Effects of sequential edits on a modelled antibody interface with bS16

The target was the small ribosomal subunit protein bS16, a component of the bacterial 30S ribosomal subunit; the sequence used may cover only one domain of it. The binder was an antibody variable fragment, made of one heavy-chain and one light-chain variable domain. All structures and all judgements of binding given here were computed by a structure prediction model, and no assay was run. Residues were numbered sequentially along each chain.

Target sequence: MIKLRLKRYGKKREASYRIVAMTSLSRREGRPLEELGFYNPRTDETRLDVPAIVRRLQQGAQPTRTVRNILQKANVFEQLKSRSNAEPNSSESEPEPVS

Starting design, heavy chain then light chain: VH: QVQLVQSGAEVKKPGASVKVSCKASGYTFTDYALSWVRQAPGQGLEWMGVIRDGDSTSYAQKLQGRVTMTTDTSTSTAYMELRSLRSDDTAVYYCARLFVMAFEVWGQGTTVTVSS VL: DIQMTQSPSSLSASVGDRVTITCRASEDTDDVVSWYQQKPGKAPKLLIYADDKLQTGVPSRFSGSGSGTDFTLTISSLQPEDFATYYCQQYSDGSTFGQGTKLEIK

Here is the predicted structure of the unmutated complex.
Amino acid sequence: MIKLRLKRYGKKREASYRIVAMTSLSRREGRPLEELGFYNPRTDETRLDVPAIVRRLQQGAQPTRTVRNILQKANVFEQLKSRSNAEPNSSESEPEPVS
Amino acid sequence: QVQLVQSGAEVKKPGASVKVSCKASGYTFTDYALSWVRQAPGQGLEWMGVIRDGDSTSYAQKLQGRVTMTTDTSTSTAYMELRSLRSDDTAVYYCARLFVMAFEVWGQGTTVTVSS
Amino acid sequence: DIQMTQSPSSLSASVGDRVTITCRASEDTDDVVSWYQQKPGKAPKLLIYADDKLQTGVPSRFSGSGSGTDFTLTISSLQPEDFATYYCQQYSDGSTFGQGTKLEIK
Repeated sequence: MIKLRLKRYGKKREASYRIVAMTSLSRREGRPLEELGFYNPRTDETRLDVPAIVRRLQQGAQPTRTVRNILQKANVFEQLKSRSNAEPNSSESEPEPVS
Repeated sequence: QVQLVQSGAEVKKPGASVKVSCKASGYTFTDYALSWVRQAPGQGLEWMGVIRDGDSTSYAQKLQGRVTMTTDTSTSTAYMELRSLRSDDTAVYYCARLFVMAFEVWGQGTTVTVSS
Repeated sequence: DIQMTQSPSSLSASVGDRVTITCRASEDTDDVVSWYQQKPGKAPKLLIYADDKLQTGVPSRFSGSGSGTDFTLTISSLQPEDFATYYCQQYSDGSTFGQGTKLEIK
């Protein structure tokens, strides 16, 4: 099972976080499968690899509530709704999956 | 039109195996994980497991050792095989597409009856 | 091993009532919850995902909330078509559904 969670970085009072994909059975200090973004709680600076996050979510990755809140603040869920609703239909007659 | 279309009803005897198929259409099959969920008559929903791209699987602990989930990407079809059937495996079996840990799209269900 | 306990197991309510269904996780795992509606003979239908996000096409009278171990689904003004069984679901180490809440409309 893959989780999307925060992982703390920094030794001092300059705590910063990476958003990472990890197995749910990984040791606490295990190497992440993928780094997906950056979050600084002091400045609210957020940098997200949205395409990679979306691929993980499609593959059953489980965001913690903390990560879910970060994604919501960054409008990731609203971006996903727009993409899903914008699927081609009658306005794009050409490239369908051909048998 | 994202669709999941499942194979037809099955009647089995105790000790047999069943293999249910789930054909996906309307999306890129390998982009999404698929899960299997069953429901015994008059009972609630029971998660059975999930299969991801590259045949990475996770199974419910109580079914470990009896269930196998596979895919055929050339036909966009997922399969669930349950072995050593017992009467309490009588249920409707659903496949469902997973996104944000939610089951967004469901198959129509496949009734499996296990009787002696 | 996470268990989701729904309350109540069944209820009857009148059209226009506010209905609240609760779901309690056996421990706090910081995982999101989703909610489903199922009518007899039909596959479940997703209502709410990621704790409080309304699925496309679901009426706004449905809402979800919760934190820690306690989660709720609220129907603000019950309609006749809301007769169904409702399930919560959480992932922690595999997926777990609540046992269901049967809602009857009077």

In the starting model, the antibody sat over the end of one target helix (Leu57 to Gln59), the loop after it (Gly60 to Thr64) and the exposed face of the next helix, which carries Arg65, Arg68, Gln72 and Phe77. Lys3, on a neighbouring strand, lay at the edge. The site thus combined a basic patch with a greasy one formed by Leu57, Phe77 and Leu80. The heavy chain covered the first helix and the greasy patch, while the light chain placed several aspartates near the arginines. Each variant below was built on the current lead, the best design up to that point.

The first variant carried four edits: heavy-chain serine 58 to valine, and light-chain threonine 29 to tyrosine, aspartate 31 to glutamate and serine 92 to glutamate. Asp31 had formed a salt bridge with target Lys3, a hydrogen bond with Gln62 and a backbone hydrogen bond to Arg65; the other three had made only slight contact, with Met1, Lys3 and Gln62 respectively. The complex between the target and this variant was predicted to bind less tightly than the starting design, which remained the current lead. Glu31 kept its links to Lys3 and Arg65 but lost the one to Gln62. Glu92 gained a salt bridge with Lys3, and light-chain Ala50 now packed against Phe77, but Val58 and Tyr29 had no lasting contact and heavy-chain Asp53 lost its backbone bond to Gln59. The added charge pairing apparently did not make up for these losses.

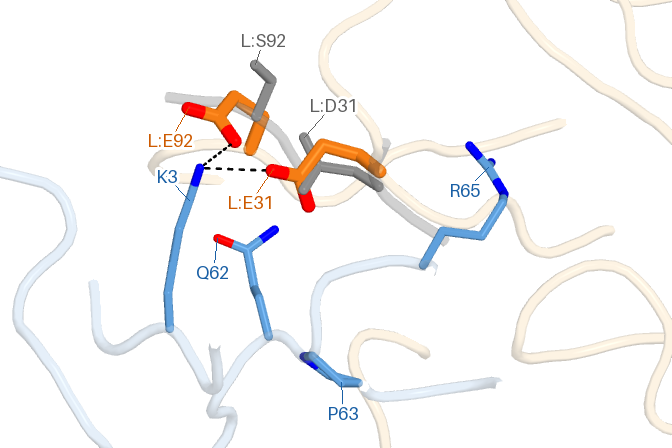
Light-chain aspartate 31 to glutamate and serine 92 to glutamate near target Lys3, Gln62, Pro63 and Arg65, with the old side chains in gray, the new ones in orange and the target's residues in blue. In every panel, a dashed line is a polar contact in that particular model; the text counts only contacts that most of the models share.

The next variant combined heavy-chain tyrosine 32 to threonine and phenylalanine 99 to threonine with light-chain aspartate 30 to phenylalanine and valine 32 to threonine. Heavy-chain Tyr32 had hydrogen-bonded to and packed on Gln58, and Phe99 had covered Leu57, Gln58 and Leu80. Light-chain Asp30 had held Arg65 through a salt bridge and a backbone pairing, and Val32 had rested on Arg68. Predicted binding strength seemed far lower than for the current lead, which was kept. The model gave no pose reliable enough for new contacts to be read. The set removed two aromatic side chains and the negative charge facing Arg65, which may together account for the loss.

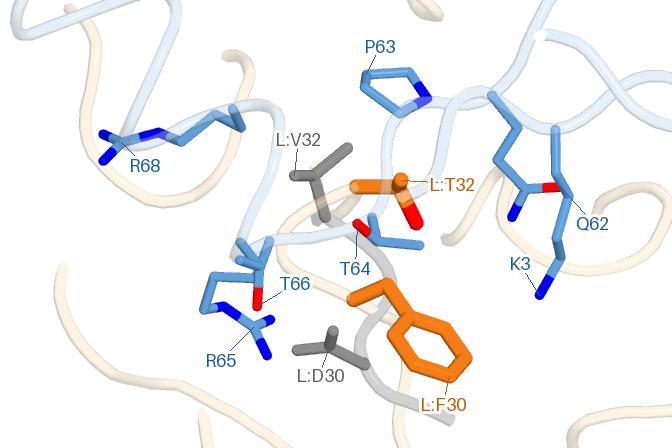
Light-chain aspartate 30 to phenylalanine and valine 32 to threonine, laid onto the earlier design's pose, near target Arg65, Arg68 and neighbouring residues.

Two edits followed: heavy-chain serine 58 to arginine, at a position that had only grazed Met1, and light-chain valine 32 to lysine, where the valine had packed on Arg68. The predicted effect on binding was strongly negative, and the current lead stood. No dependable placement of the binder emerged. Lysine 32 would have put a positive charge beside Arg65 and Arg68, and repulsion between like charges is a plausible cause.

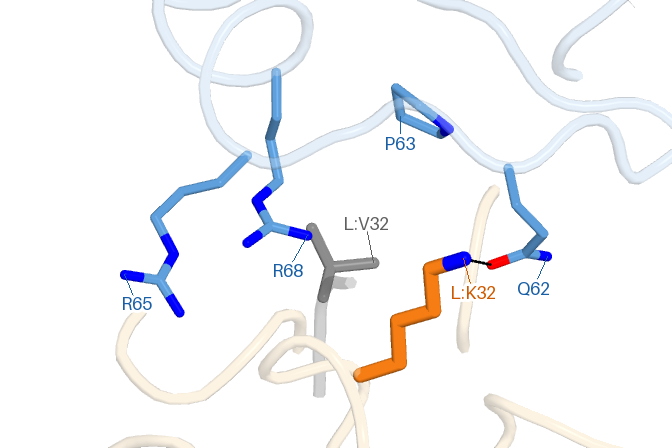
Light-chain valine 32 to lysine near target Gln62, Pro63, Arg65 and Arg68.

Heavy-chain aspartate 31 to tyrosine, heavy-chain tyrosine 32 to glutamate and light-chain aspartate 30 to tryptophan were then tried together. The heavy-chain Asp31 had made a backbone hydrogen bond to Gln59, Tyr32 had held Gln58, and light-chain Asp30 had paired with Arg65. Our model estimated that this set greatly diminished binding, so the lead did not change. Again the interface could not be resolved with confidence. Tryptophan, being uncharged, could not have replaced the salt bridge to Arg65, though the other two edits may have contributed.

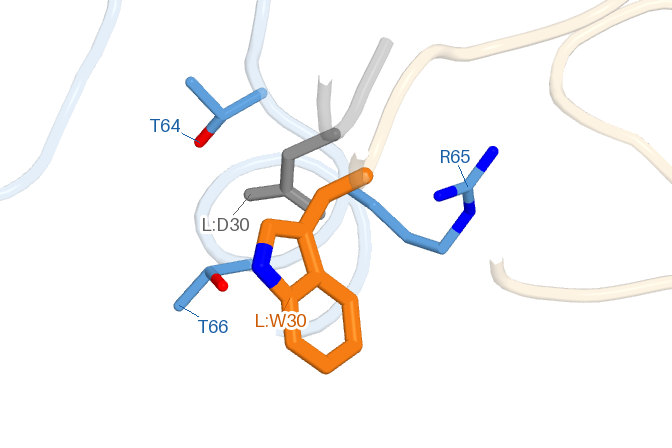
Light-chain aspartate 30 to tryptophan, laid onto the earlier design's pose, near target Thr64, Arg65 and Thr66.

Another variant held heavy-chain alanine 33 to proline, heavy-chain aspartate 53 to isoleucine and light-chain aspartate 31 to lysine. Ala33 had paired backbone to backbone with Gln58 and packed on Gln59, Asp53 had made a backbone hydrogen bond to Gln59, and the light-chain Asp31 had bridged to Lys3. For this variant, binding to the target probably deteriorated by a large margin, and the lead was retained. The predicted pose was too uncertain to interpret. Lysine 31 would have faced Lys3 with a like charge, which may be part of the reason.

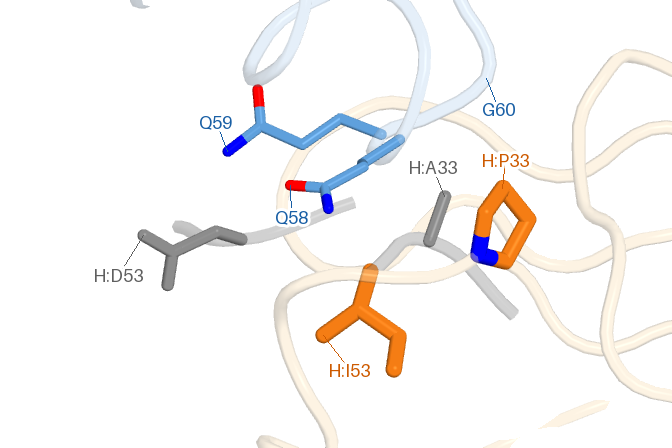
Heavy-chain alanine 33 to proline and aspartate 53 to isoleucine near target Gln58, Gln59 and Gly60.

The following variant changed heavy-chain threonine 30 to methionine, light-chain tyrosine 91 to glutamate and light-chain serine 92 to aspartate. Thr30 had made a backbone hydrogen bond to Gln59, Tyr91 had both packed on Gln62 and bonded to it through its backbone, and Ser92 had merely brushed Gln62. The complex was predicted to bind less tightly than the current lead, which was kept. Met30 preserved the backbone bond, Asp92 formed a salt bridge with Lys3, and the neighbouring light-chain Asp93 bonded to Ser24. Glu91, however, left Gln62 and lay against Met1, where a charged side chain has a poor partner; this may have outweighed the gains.

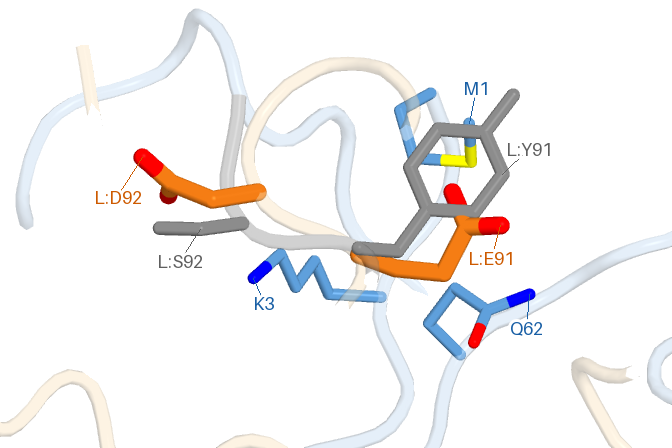
Light-chain tyrosine 91 to glutamate and serine 92 to aspartate near target Met1, Lys3 and Gln62.

Two heavy-chain edits came next, alanine 33 to valine and leucine 98 to proline. Ala33 had contacted Gln58 and Gln59 as described, and Leu98 had packed on Gly60. Binding strength seemed level with that of the current lead in the predictions, and neither edit was carried forward. Val33 reproduced both of the alanine's contacts. Pro98 lost Gly60 and only skimmed Gln58, and Asp53 lost its bond to Gln59. The slightly larger valine was evidently accommodated in the model, but the contacts do not show why the losses had no visible cost.

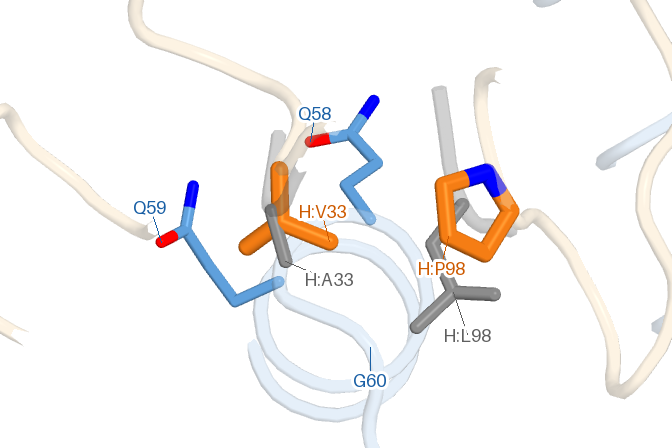
Heavy-chain alanine 33 to valine and leucine 98 to proline near target Gln58, Gln59 and Gly60.

Heavy-chain serine 58 to leucine was then paired with light-chain tyrosine 49 to tryptophan. Ser58 had touched Met1 only lightly, and Tyr49 had done the same with Phe77 and Lys81. The predicted effect on binding was neutral, and the lead remained as it was. Leu58 contacted Met1 no more firmly than serine had. Trp49 packed on Phe77, as one large aromatic side chain can on another, heavy-chain Phe99 reached Ser84, and light-chain Asp51 bridged to Arg68. These additions brought no predicted benefit, and the contacts do not say why.

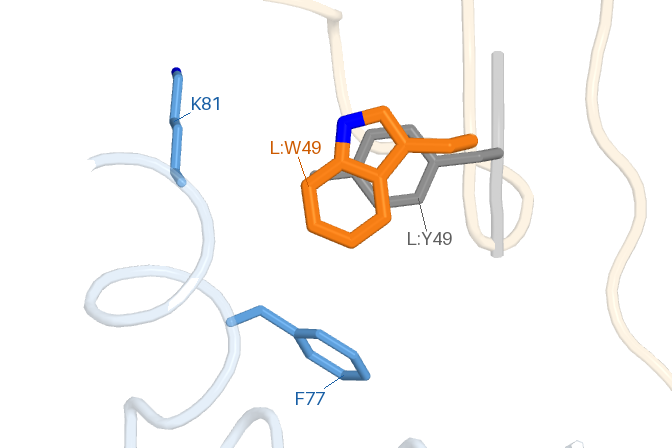
Light-chain tyrosine 49 to tryptophan near target Phe77 and Lys81.

Heavy-chain aspartate 31 to alanine and tyrosine 32 to leucine altered two adjacent positions, the first bonded to Gln59 through its backbone and the second holding Gln58 by a hydrogen bond and packing. Our model estimated that the pair diminished binding, and the lead was unchanged. The binder shifted on the target: both new residues packed on Ser84, light-chain Ala50 moved onto Arg68, and heavy-chain Thr30 and Ala33 lost their contacts with Gln58 and Gln59. Leucine has no hydroxyl with which to replace the tyrosine's bond to Gln58, which may have helped to release this edge.

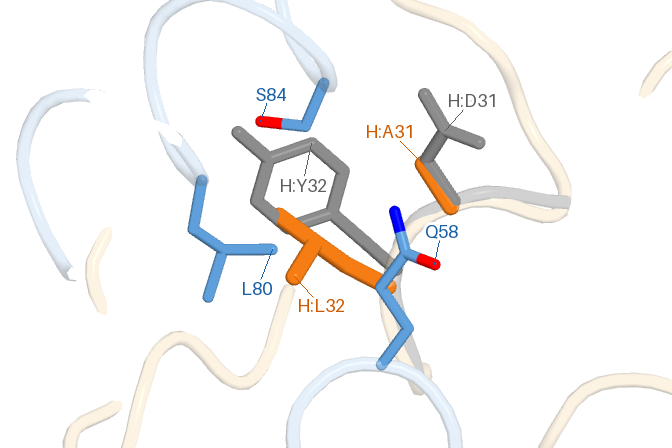
Heavy-chain tyrosine 32 to leucine and aspartate 31 to alanine near target Gln58, Leu80 and Ser84, with the old binder laid onto the new pose.

A further variant joined heavy-chain tyrosine 32 to threonine with light-chain aspartate 31 to tyrosine. The heavy-chain tyrosine had gripped Gln58, and the light-chain aspartate had contacted Lys3, Gln62 and Arg65. Binding probably deteriorated according to the model, and the lead was kept. Thr32 still packed on Gln58 but lost the hydrogen bond. Tyr31 bonded to Lys3, packed on Lys3 and Gln62, and kept the backbone bond to Arg65, while light-chain Asp51 bridged to Arg68. Since the light-chain side remained well engaged, the smaller, non-aromatic threonine is a reasonable suspect, though the two edits were not separated.

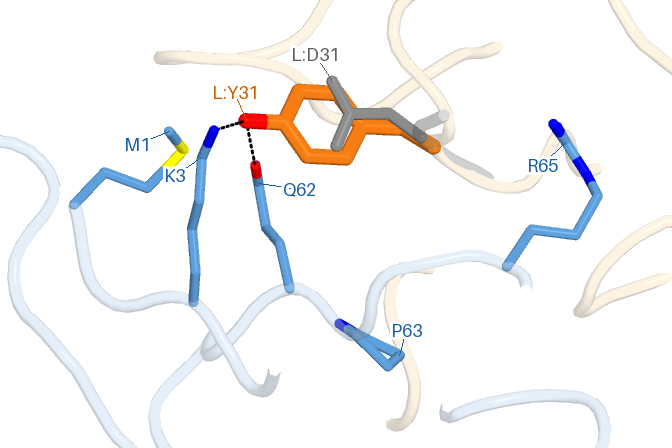
Light-chain aspartate 31 to tyrosine near target Met1, Lys3, Gln62, Pro63 and Arg65.

Light-chain valine 32 to tyrosine and aspartate 52 to glutamate were tested next. Val32 had packed on Arg68, and Asp52 had formed a salt bridge with the same arginine. The complex was predicted to bind far less tightly than the current lead, which stood. The binding mode was left unsettled. Glutamate keeps the charge of aspartate, so the much greater bulk of tyrosine 32 may have been the larger problem, but this remains a guess.

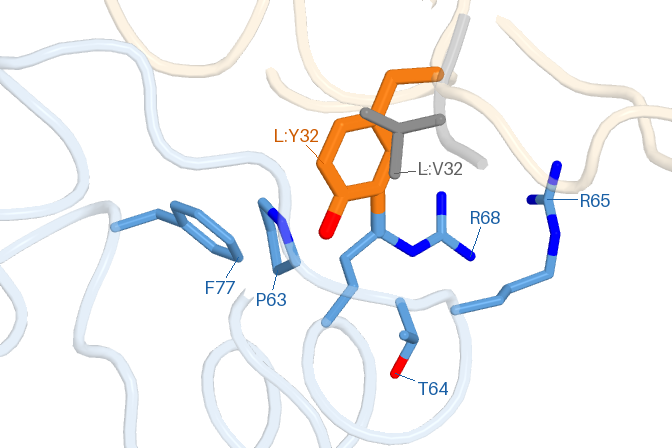
Light-chain valine 32 to tyrosine near target Pro63, Thr64, Arg65, Arg68 and Phe77.

Four edits then came together: heavy-chain arginine 52 to lysine, aspartate 53 to glutamate and valine 100 to tyrosine, and light-chain aspartate 52 to asparagine. Arg52 had lightly touched Met1 and Gln59, Asp53 had bonded to Gln59 through its backbone, Val100 had packed on Leu57 and Phe77, and light-chain Asp52 had bridged to Arg68. Predicted binding strength seemed far lower than for the current lead, which was retained. No trustworthy contacts could be assigned. Tyrosine is much larger than valine and may not have fitted at position 100, although any of the four could have contributed.

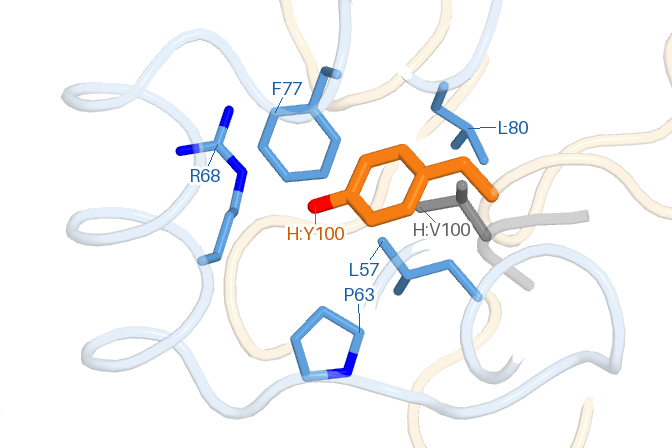
Heavy-chain valine 100 to tyrosine near target Leu57, Pro63, Arg68, Phe77 and Leu80.

Two light-chain edits followed, aspartate 31 to alanine and tyrosine 91 to serine. Asp31 had held Lys3, Gln62 and Arg65, and Tyr91 had packed on Gln62 while bonding to it through its backbone. The predicted effect on binding was positive, and both edits were carried forward in a new current lead. Ala31 packed on Gln62 and kept the backbone bond to Arg65, and Ser91 kept its own to Gln62. Ala50 gained Phe77, whereas heavy-chain Leu98 lost Gly60 and light-chain Lys53 lost a hydrogen bond to Gln72. The contacts alone do not explain the gain; smaller side chains may have relieved crowding while the backbone bonds persisted.

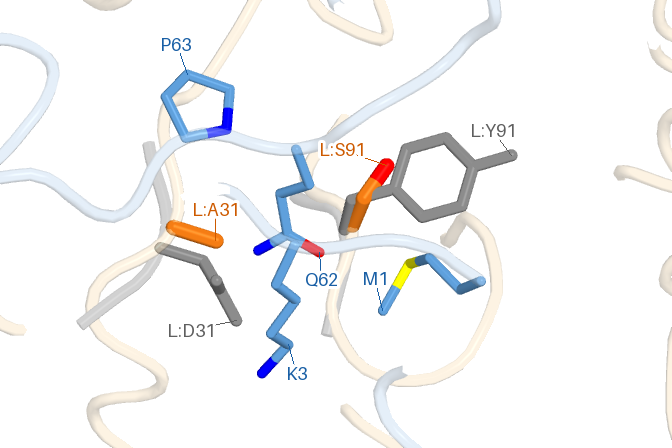
Light-chain aspartate 31 to alanine and tyrosine 91 to serine near target Met1, Lys3, Gln62 and Pro63.

On this new lead, three heavy-chain residues were changed: aspartate 55 to glycine, valine 100 to alanine and methionine 101 to glycine. Asp55 had made no lasting contact, Val100 had paired with Leu57 through its backbone and packed on it, and Met101 had packed on Gly60, Ala61 and Gln62. Our model estimated that the set boosted binding, and all three edits entered the lead. Ala100 kept the backbone pairing, while Gly101 only skimmed the loop. Leu98 returned to Gly60, light-chain Asp28 bridged to Arg65, and light-chain Val32 gained a backbone bond to Gln62; heavy-chain Arg52 lost Gln59 and light-chain Ala50 lost Phe77. Trimming bulk may have allowed a better overall fit, but the edits were not tested apart.

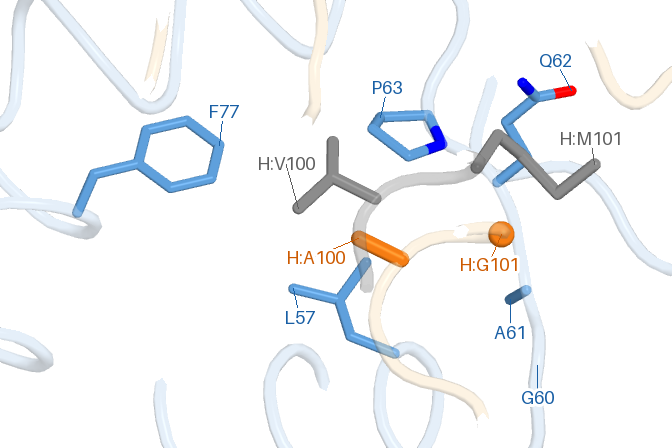
Heavy-chain valine 100 to alanine and methionine 101 to glycine near target Leu57, Gly60, Ala61, Gln62, Pro63 and Phe77.

The variant after that made heavy-chain phenylalanine 99 to threonine, heavy-chain alanine 100 to valine and light-chain glycine 94 to serine. Phe99 had spanned Leu57, Gln58 and Leu80, Ala100 had held Leu57 through its backbone, and Gly94 had barely met Met1. Binding probably deteriorated in the model, and the lead was kept. Val100 retained the backbone pairing and packed on Leu57, Pro63 and Phe77, and Ser94 behaved like glycine. Thr99, however, reached only Leu80, so the loss of a large aromatic side chain from the greasy patch is the likeliest reason.

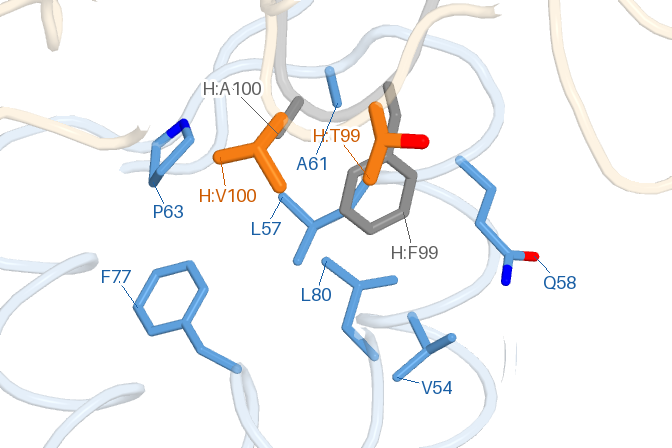
Heavy-chain alanine 100 to valine and phenylalanine 99 to threonine near target Leu57, Gln58, Pro63, Phe77 and Leu80.

Light-chain valine 32 to isoleucine and aspartate 52 to tyrosine were then combined. Val32 now bonded to Gln62 through its backbone and packed on Gln62, Arg65 and Arg68, and Asp52 bridged to Arg68. The complex was predicted to bind about as tightly as the current lead, and neither edit was adopted. Ile32 lost the backbone bond but packed on Pro63, Arg65 and Arg68. Tyr52 exchanged the salt bridge for packing on Arg68, heavy-chain Phe99 reached Phe77, and light-chain Lys53 bridged to Glu78. Gains and losses may simply have balanced.

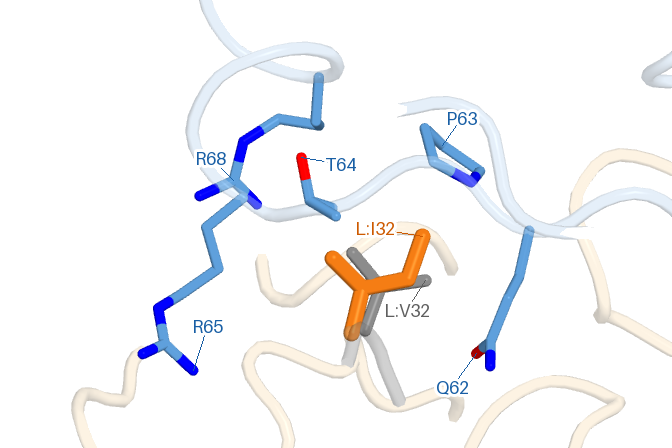
Light-chain valine 32 to isoleucine near target Gln62, Pro63, Thr64, Arg65 and Arg68.

The last variant carried heavy-chain arginine 52 to tyrosine and serine 58 to glutamate, with light-chain valine 32 to threonine and serine 92 to aspartate. Arg52 and Ser58 had made slight contact around Met1, Val32 had held Gln62 and the two arginines, and Ser92 had only brushed its neighbours, Lys3 among them. Binding strength seemed higher than for the current lead in the predictions, and all four edits were kept. Glu58 hydrogen-bonded to the backbone of Met1 and packed on it. Thr32 kept the backbone bond to Gln62, added a side-chain bond to the backbone of Pro63, and packed on Thr64 and Arg65. Asp92 formed a salt bridge with Lys3, Tyr52 lightly touched Met1, Ile2 and Gln59, and Gly101 paired through its backbone with Gly60 and Ala61. New polar and charged partners plausibly explain the gain, but not which edit mattered most.

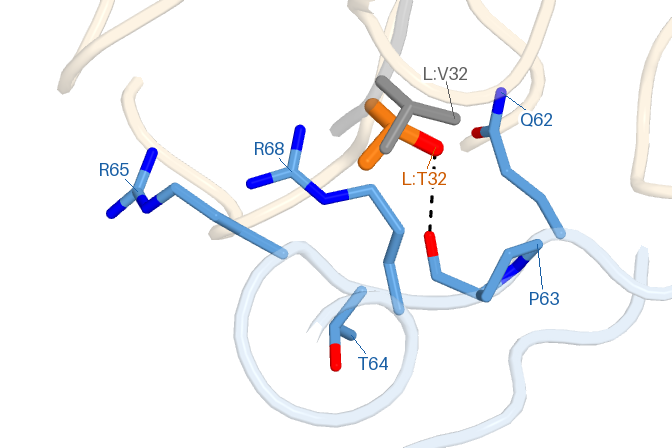
Light-chain valine 32 to threonine near target Gln62, Pro63, Thr64, Arg65 and Arg68.

This last variant was the best design overall, and was predicted to bind far more tightly than the starting design.

Final design, heavy chain then light chain: VH: QVQLVQSGAEVKKPGASVKVSCKASGYTFTDYALSWVRQAPGQGLEWMGVIYDGGSTEYAQKLQGRVTMTTDTSTSTAYMELRSLRSDDTAVYYCARLFAGAFEVWGQGTTVTVSS VL: DIQMTQSPSSLSASVGDRVTITCRASEDTDATVSWYQQKPGKAPKLLIYADDKLQTGVPSRFSGSGSGTDFTLTISSLQPEDFATYYCQQSDDGSTFGQGTKLEIK

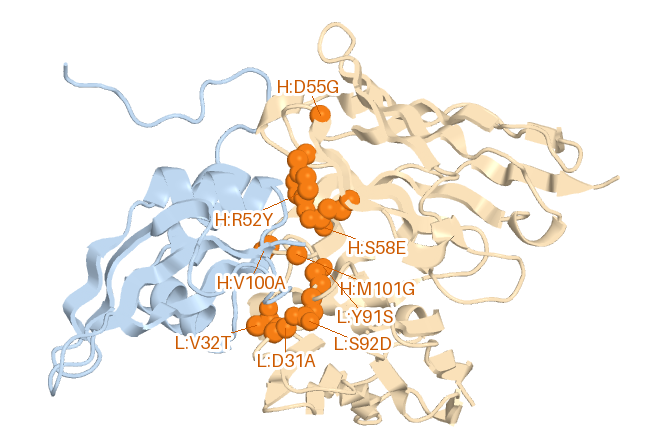
The whole final complex, with the target in pale blue, the binder in pale orange and the side chains that differ from the starting design as orange spheres.

Taken together, the predictions favored a binder that met each part of this site with a different chemistry. On the heavy chain, they favored tyrosine at position 32, where it held Gln58; threonine, glutamate and leucine all appeared in weaker variants, though never alone. Position 99 called for a large aromatic side chain over Leu57 and Leu80, since both sets with threonine there fared worse. Position 33 tolerated valine as well as alanine, while proline appeared only in a failed combination. Small residues at 100 and 101 suited the loop around Gly60, and tyrosine at 100 is best avoided. At position 58, glutamate reached Met1 where valine, leucine and arginine had brought no gain.

On the light chain, the predictions favored an aspartate at position 30 opposite Arg65, as both sets with an aromatic replacement fared much worse. Position 31 did best with a small, neutral alanine, and position 91 with serine. Position 32 favored threonine, accepted isoleucine, and is a poor place for lysine or tyrosine. Aspartate at 92 paired with Lys3, but it also occurred in a weaker variant, so that salt bridge is not sufficient by itself. The evidence at position 52 was mixed: aspartate bridged to Arg68, yet tyrosine, in company, cost nothing visible. Above all, the predictions warned against positive charge facing Lys3, Arg65 and Arg68, and against bulk where the chains pass close to the loop. Because most edits were tried in groups, these are preferences to test rather than settled rules.